Side-chain choices for a minibinder against an SMI1/KNR4 family protein

A helical phenylalanine, flanked by aspartates, marks the binding site on this target, an SMI1/KNR4 family protein from Gammaproteobacteria. All structures and binding effects here are computed, not measured in a laboratory.

Target sequence: MSMKNSNSILPLPEHPNEYGQDENWPLIDGQRSFPKDYIDFITQYGTGRLADFITIFNPFSKDDNLNFFRQKEWIIEDFQSFVDSDPDYYPFILYPDTNGLLPIGVTDNGDYIFWVASSDNSDLWNIAVIAARAPEVEYRKENFSDFLEGVLSKTIKCVSFPDSFPSKKIEFSSF

Starting minibinder, 67 residues: GLLRHEIREIIYFAKFYLRFPGYFGQDLPFFQENMQYMKELAAREGVDPDALTDEELEEYVKELEAR

Backbone model:
């Protein structure tokens, strides 16, 4: 539901960066709100590296490489180009089309993490992962917070992530 | 040469390198394995990505995208 259970698994940073407390939250594309659990995550943790492996893009980041909107634009353009050039090999749809993939993060291996934009209510969106070197999408049944809690607690297994993830040190390192 | 999806894998990893150079890619074993794979694909065309500047790598990617 919220990130409250994730705080016991992923301790809060002492000094979160870019956590958006003094700012109004933007809409994703002028129409849809961000999911509440993602808002809670950014507000508590800010910009940083999760469990030495995952980076979640942040709409308030001043670094274009970590900014949600900049990466949304770049990643969607790239993946749309792949789909356009070989749609049988890349059988997925990009945001803003219905059930389109909306990028939200990366891993140290070059995997991309997405929401599946299944409805206008972003609180209903689940996670998908495209592993590096693999065109197939791993569609998850968890939303953002349930996915993170699940992989960090090892109660779910994301096939696209290494078997060794998470390592011994489950922490959030602010940038 | 290269299959169409292999060309796109070069593009994929080259763009990842260009966008995330200082954060998490260069010193990690998993990233190094993926970069080595990209280099092996490029080598089939006689291209050594390590010999390219970032600007030359961008130009190589644009050429690959045009195929």
């Amino acid at each position: 539901m919220s990130m409250k259970n994730s705080n016991s698994i992923l301790p809060l940073p002492e000094h979160p960066n870019e956590y958006g407390q003094d700012e109004n939250w933007p809409l994703i594309d002028g129409q849809r709100s961000f999911p509440k659990d993602y808002i809670d995550f950014i507000t508590q943790y800010g910009t940083g590296r999760l469990a030495d492996f995952i980076t979640i893009f942040n709409p308030f980041s001043k670094d274009d490489n970590l900014n949600f909107f900049r990466q949304k634009e770049w990643i969607i353009e790239d993946f749309q180009s792949f789909v356009d050039s070989d749609p049988d090999y890349y059988p997925f749809i990009l945001y803003p089309d219905t059930n389109g993939l909306l990028p939200i993060g990366v891993t140290d291996n070059g995997d991309y993490i997405f929401w599946v934009a299944s409805s206008d209510n972003s609180d209903l969106w689940n996670i998908a992962v495209i592993a590096a070197r693999a065109p197939e999408v791993e569609y998850r049944k968890e939303n953002f917070s349930d996915f993170l809690e699940g992989v960090l607690s090892k109660t779910i297994k994301c096939v696209s992530f290494p078997d060794s993830f998470p390592s011994k040190k489950i922490e959030f390192s602010s940038f | 040469g290269l299959l169409r999806h292999e060309i796109r894998e070069i593009i994929y990893f080259a763009k990842f390198y260009l966008r995330f150079p200082g954060y998490f890619g260069q010193d990690l074993p998993f990233f190094q394995e993926n970069m080595q794979y990209m280099k092996e694909l490029a080598a089939r065309e006689g291209v050594d990505p390590d010999a390219l500047t970032d600007e030359e790598l961008e130009e190589y990617v644009k050429e690959l995208e045009a195929r």

Substitutions are always in the binder. Each variant is built on and compared with the baseline, the best design so far.

1. Y12, in helix 1, touches target F79, F82, Y112 and A132 and hydrogen-bonds to the G110 backbone; loop residue F24 meets target T107 and D108. Is Y12V+F24Y expected to increase affinity? Prediction: No, a decrease is expected. V12 reaches only target F82, and Y24 shifts to target R49. Losing the well-surrounded ring at 12 may be the cost, though neither substitution is isolated.

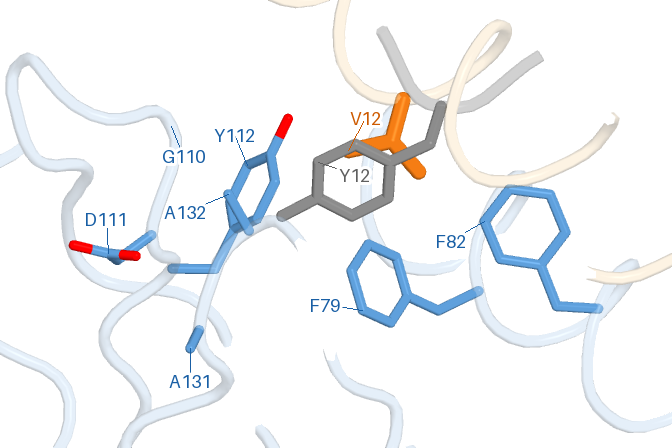
Y12V near target F79, F82 and Y112, with the old side chain gray, the new one orange and target residues blue. Throughout, dashed lines are the polar contacts of just the one model drawn; a bond that most other predictions lack is treated as absent in the text.

2. R19, in helix 1, pairs with target D78, rests on W74 and makes a backbone hydrogen bond to N65; Y37, in helix 2, touches target R133. Is R19L+Y37W worth synthesizing for tighter binding? Prediction: No, it probably binds far worse. No reliable bound arrangement emerges. Leucine cannot form the salt bridge, which is one plausible cause.

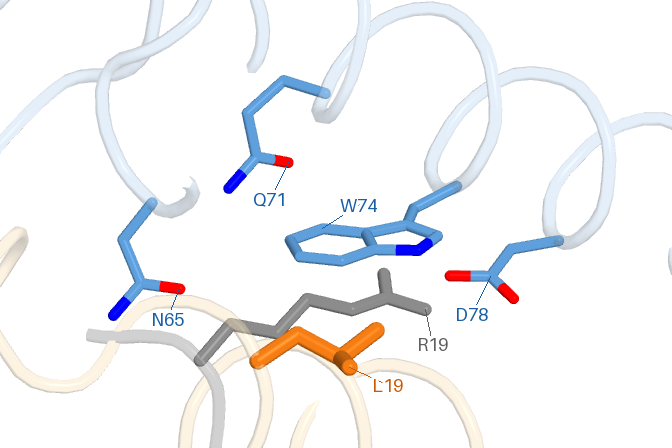
R19L, laid onto the earlier design's pose, near target N65, W74 and D78.

3. R8, in helix 1, lies against target F82 and Y90, hydrogen-bonds to S85 and forms a salt bridge with D86. Does R8N strengthen binding? Prediction: Yes, greatly, and it becomes the baseline. N8 keeps all but the salt bridge, while binder R4 trades its hydrogen bond to target S85 for contact with S85 and D86. The compact side chain may simply fit more comfortably.

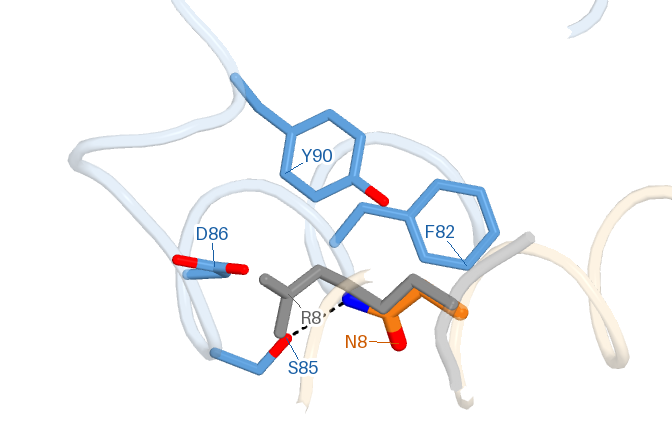
R8N among target F82, S85, D86 and Y90.

4. Y12 sits among the target's aromatic rings, and F20, further along helix 1, touches target F57 and V106. Would Y12N+F20Y bind any differently? Prediction: No, essentially the same. N12 retains only target F82, and binder F13 loses target A132 and R133. Y20 adds target N65 and a hydrogen bond to Q71, perhaps offsetting those losses.

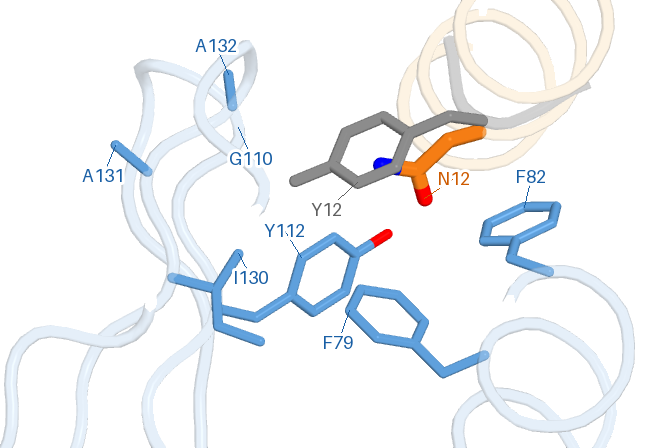
Y12N beside target F79, F82, G110 and Y112.

5. In the baseline, F24 leans on target D108. Is F24V an improvement? Prediction: No, it is roughly equal. Valine keeps that contact, suggesting the ring is dispensable.

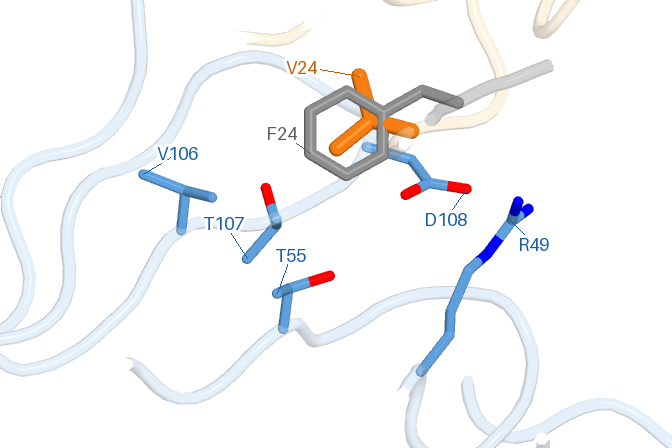
F24V near target V106, T107 and D108.

6. N8 meets target F82, S85 and Y90, while R19 engages target N65, W74 and D78. Is N8I+R19L expected to raise affinity? Prediction: No, a large decrease is expected. The binder cannot be placed with confidence. Both variants containing R19L fare this way, which points toward the arginine's importance without isolating it.

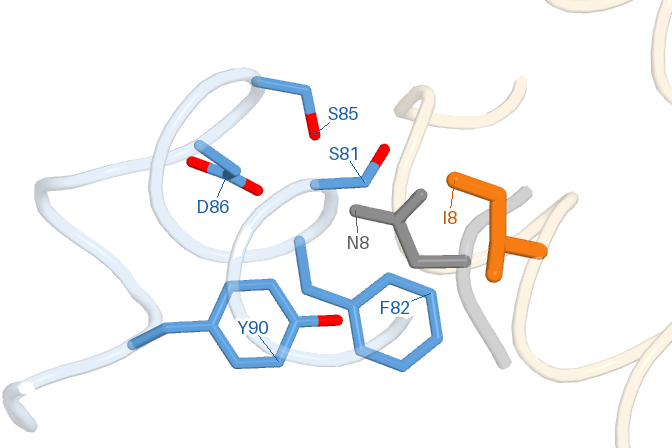
N8I, laid onto the earlier design's pose, near target F82, S85 and Y90.

7. N8 hydrogen-bonds to target S85, and F24 touches target D108. Is N8Y+F24D worth making for tighter binding? Prediction: No, it probably binds much worse. Y8 preserves the asparagine's contacts, but D24 finds no stable partner. Binder Y23 loses hydrogen bonds to target R49 and D63, and binder R4 loses target D86. Repulsion between D24 and target D108 may unsettle the loop, although bulk at 8 could also contribute.

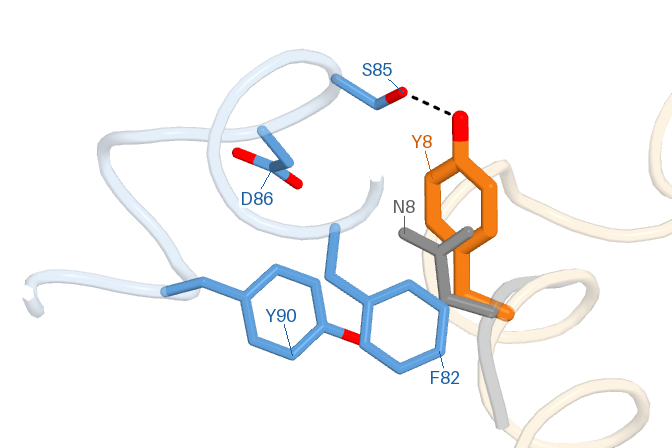
N8Y among target F82, S85, D86 and Y90.

8. F24 rests on target D108, and F30, in helix 2, on target N109 and P162. Does F24Y+F30L bring stronger binding? Prediction: No, it about matches the baseline. Y24 only grazes target R49 and D108, and L30 keeps just target N109, so neither phenylalanine seems essential.

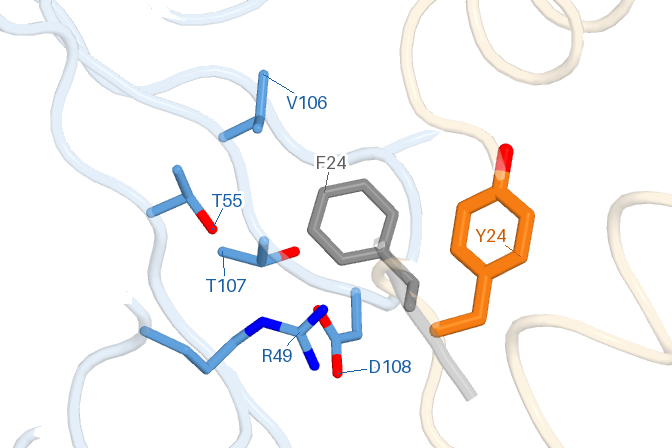
F24Y near target R49 and D108.

9. Y12 hydrogen-bonds to the backbone of target G110, and its neighbor F13 touches target A132 and R133. Would Y12W+F13W bind any differently? Prediction: Yes, more weakly. W12 keeps target F79, F82 and Y112 but loses A132 and the hydrogen bond. W13 meets target G110 and A132, and binder F30 leaves target P162. Two larger rings may seat the helix less well.

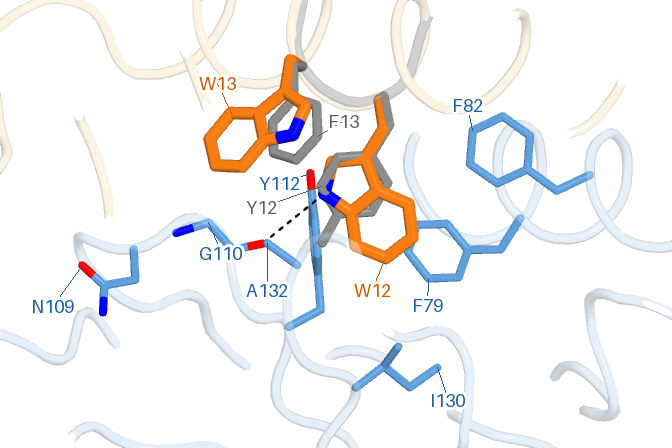
Y12W+F13W near target F82, G110, Y112 and A132.

10. Loop residue G25 brushes target R49 and D108, while F30 contacts target N109 and P162. Does G25N+F30K improve on the baseline? Prediction: Yes, and both substitutions are carried forward. N25 makes a backbone hydrogen bond to target D108; K30 keeps target N109 but approaches the like charge of R133. A better-anchored loop is a possible explanation.

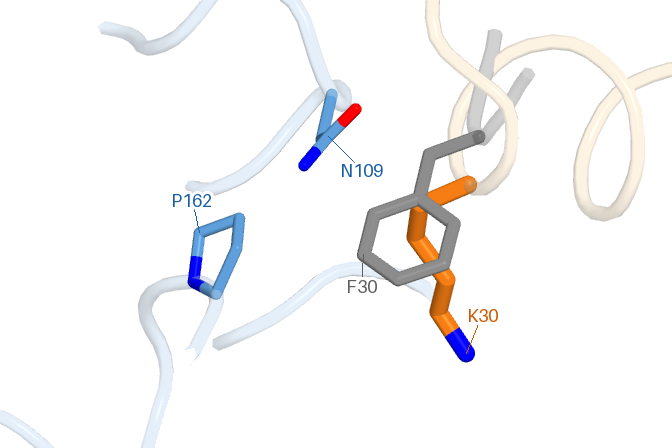
F30K beside target N109 and P162.

11. H5, early in helix 1, touches target Y89 and makes a backbone hydrogen bond to D86. Is H5K expected to increase affinity? Prediction: No change is expected. K5 keeps target Y89 without the hydrogen bond, which apparently contributes little.

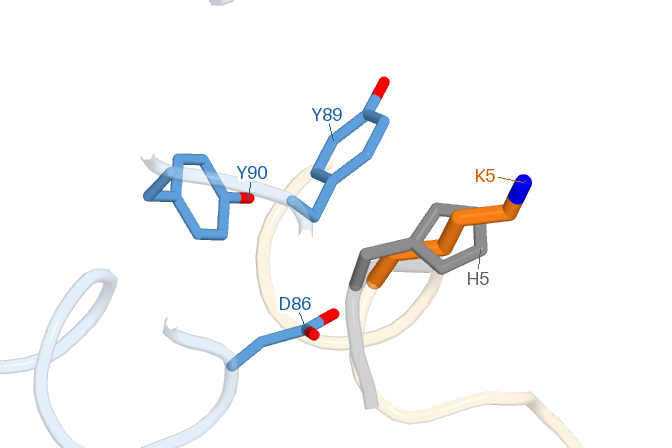
H5K near target D86, Y89 and Y90.

12. Y23, ending helix 1, hydrogen-bonds to target R49 and D63 and lies against L66 and F175. Is Y23R worth synthesizing for tighter binding? Prediction: Probably not; binding looks unchanged. R23 keeps these partners, now with a salt bridge to target D63, while binder F24 loses target V106. Either long, polar-tipped side chain seems to serve.

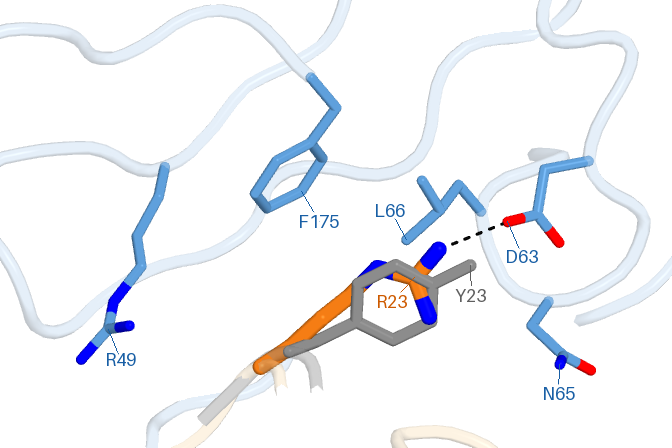
Y23R among target R49, D63, L66 and F175.

13. R4, in helix 1, touches target S85 and D86, and N8 hydrogen-bonds to that serine. Does R4Q+N8I strengthen binding? Prediction: No, it stays about level. Q4 keeps target S85, and I8 keeps target F82 and Y90 without the hydrogen bond. Binder H5 loses its bond to target D86, and binder F13 its contacts. Compactness may matter more than polarity at 8, which further implicates R19L in variant 6.

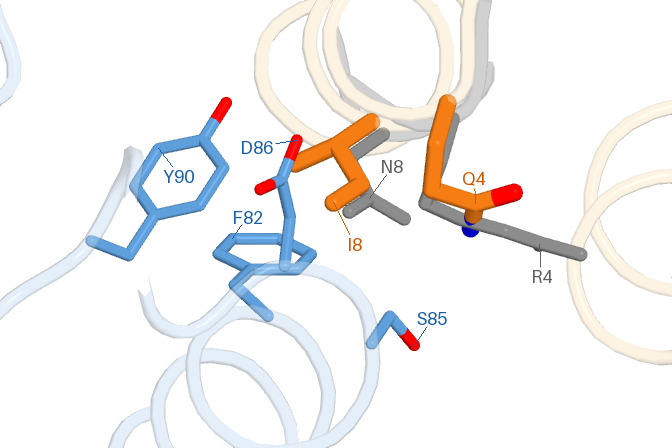
R4Q+N8I near target F82, S85, D86 and Y90.

14. F24 contacts target V106 and D108, and Y37 rests on target R133. Would F24I+Y37E change binding? Prediction: No, not appreciably. I24 keeps target D108 and E37 keeps target R133, while binder E9 and F16 gain target R133 and Y112, respectively. Both positions appear to tolerate losing a ring.

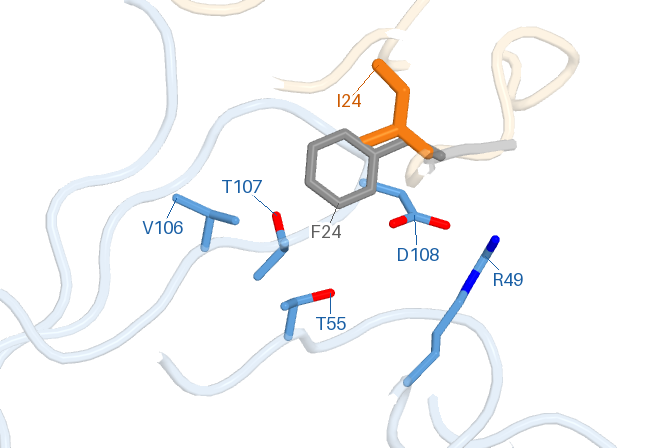
F24I near target V106, T107 and D108.

15. Loop residue L28 lies against target F53 and D108, and Y37 against target R133. Is L28I+Y37E an improvement? Prediction: No, a step backward. I28 loses target F53, and binder F31 loses its backbone hydrogen bond to target N109, although binder E9 and E37 form salt bridges with target R133. Since variant 14 tolerates Y37E, isoleucine's branching near the backbone is the likelier problem.

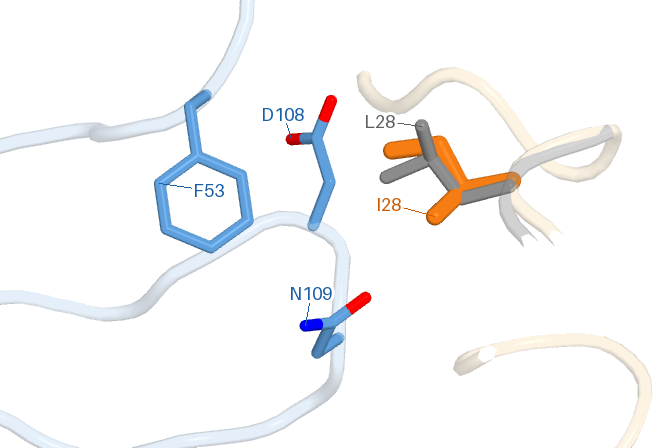
L28I beside target F53, D108 and N109.

16. K30 touches target N109 close to R133, which binder E33, also in helix 2, only skims. Is K30L+E33D expected to raise affinity? Prediction: No change is expected. L30 keeps target N109 and D33 remains marginal; binder F16 gains target D108, and binder F24 loses target V106. Lysine thus seems unnecessary, hinting that G25N matters more in variant 10.

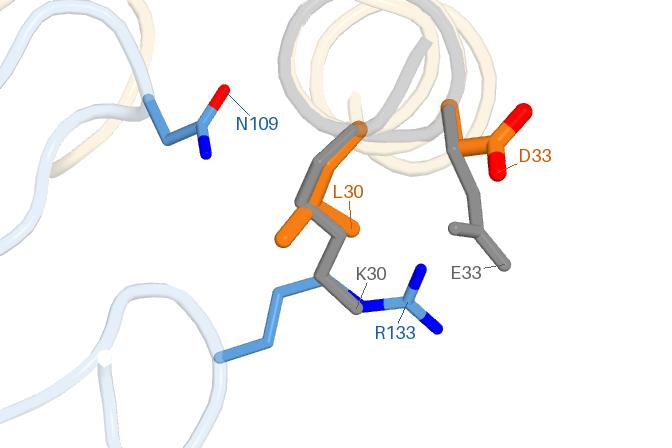
K30L+E33D near target N109 and R133.

17. P21, late in helix 1, has no lasting target contact, while F24 touches target V106 and D108. Is P21G+F24V worth making for tighter binding? Prediction: Yes, likely so, and it becomes the baseline. G21 also lacks a steady partner, and V24 keeps target D108. Binder E9 gains a hydrogen bond to target Y90, binder F16 and F20 gain target N109 and Y112, respectively, and binder N34 leaves target R133. F24V alone is neutral on an earlier baseline, so removing the rigid proline may let the helix settle.

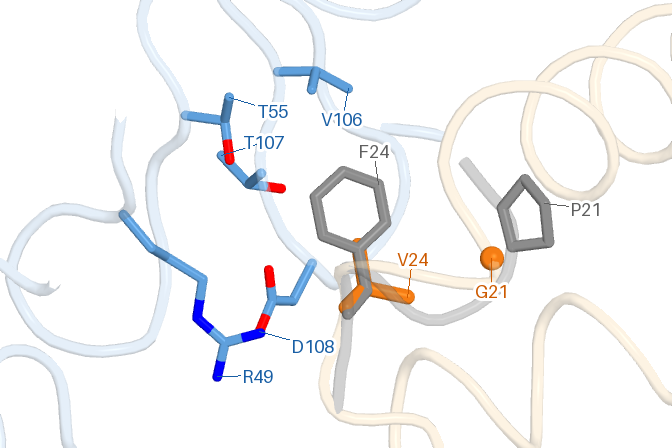
P21G+F24V with target R49, V106 and D108.

18. L18, in helix 1, grazes target N65, while F20 contacts target F57, Q71, V106 and Y112. Does L18M+F20V bring stronger binding? Prediction: No, it about matches the baseline. M18 has no stable contact, V20 keeps only target V106, and binder K15 loses its packing against target D78. The contacts do not explain why this costs so little.

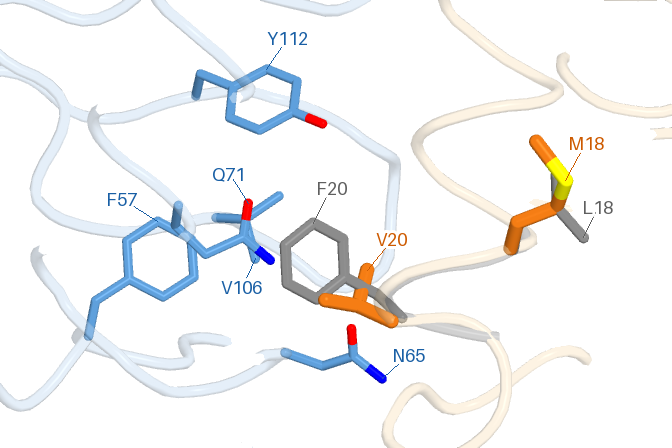
L18M+F20V near target F57, N65, Q71, V106 and Y112.

The best design is variant 17, which carries R8N+P21G+F24V+G25N+F30K and is predicted to bind far better than the start.

Final sequence: GLLRHEINEIIYFAKFYLRFGGYVNQDLPKFQENMQYMKELAAREGVDPDALTDEELEEYVKELEAR

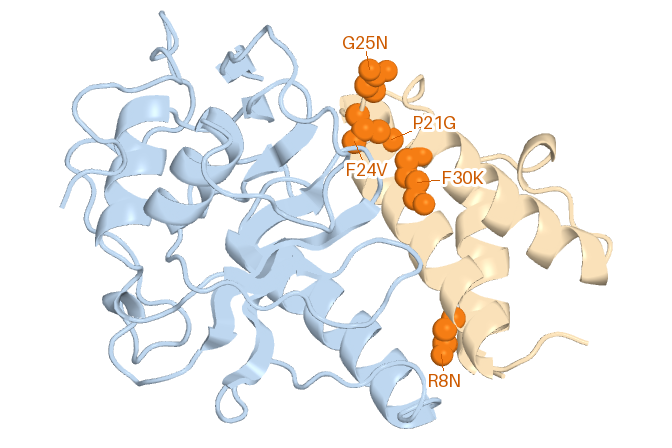
The final complex, with the target pale blue, the binder pale orange and side chains that differ from the start as orange spheres.

Against this target, the predictions favor an interface carried by helix 1. Position 8 suits a compact side chain against target F82 and Y90, with asparagine far ahead of arginine. Tyrosine is the safest choice at 12, combining aromatic packing with a hydrogen bond to target G110. Arginine is best kept at 19, against target W74 and D78.

Around the binder's loop, the predictions favor glycine at 21 with valine at 24, asparagine at 25 beside target D108, and leucine at 28 reaching target F53. Binder positions 5, 20, 23 and 30 appear more forgiving. The changes to avoid, all inferred from paired substitutions, are leucine at 19, valine at 12, tryptophans at 12 and 13, isoleucine at 28, and tyrosine at 8 together with aspartate at 24.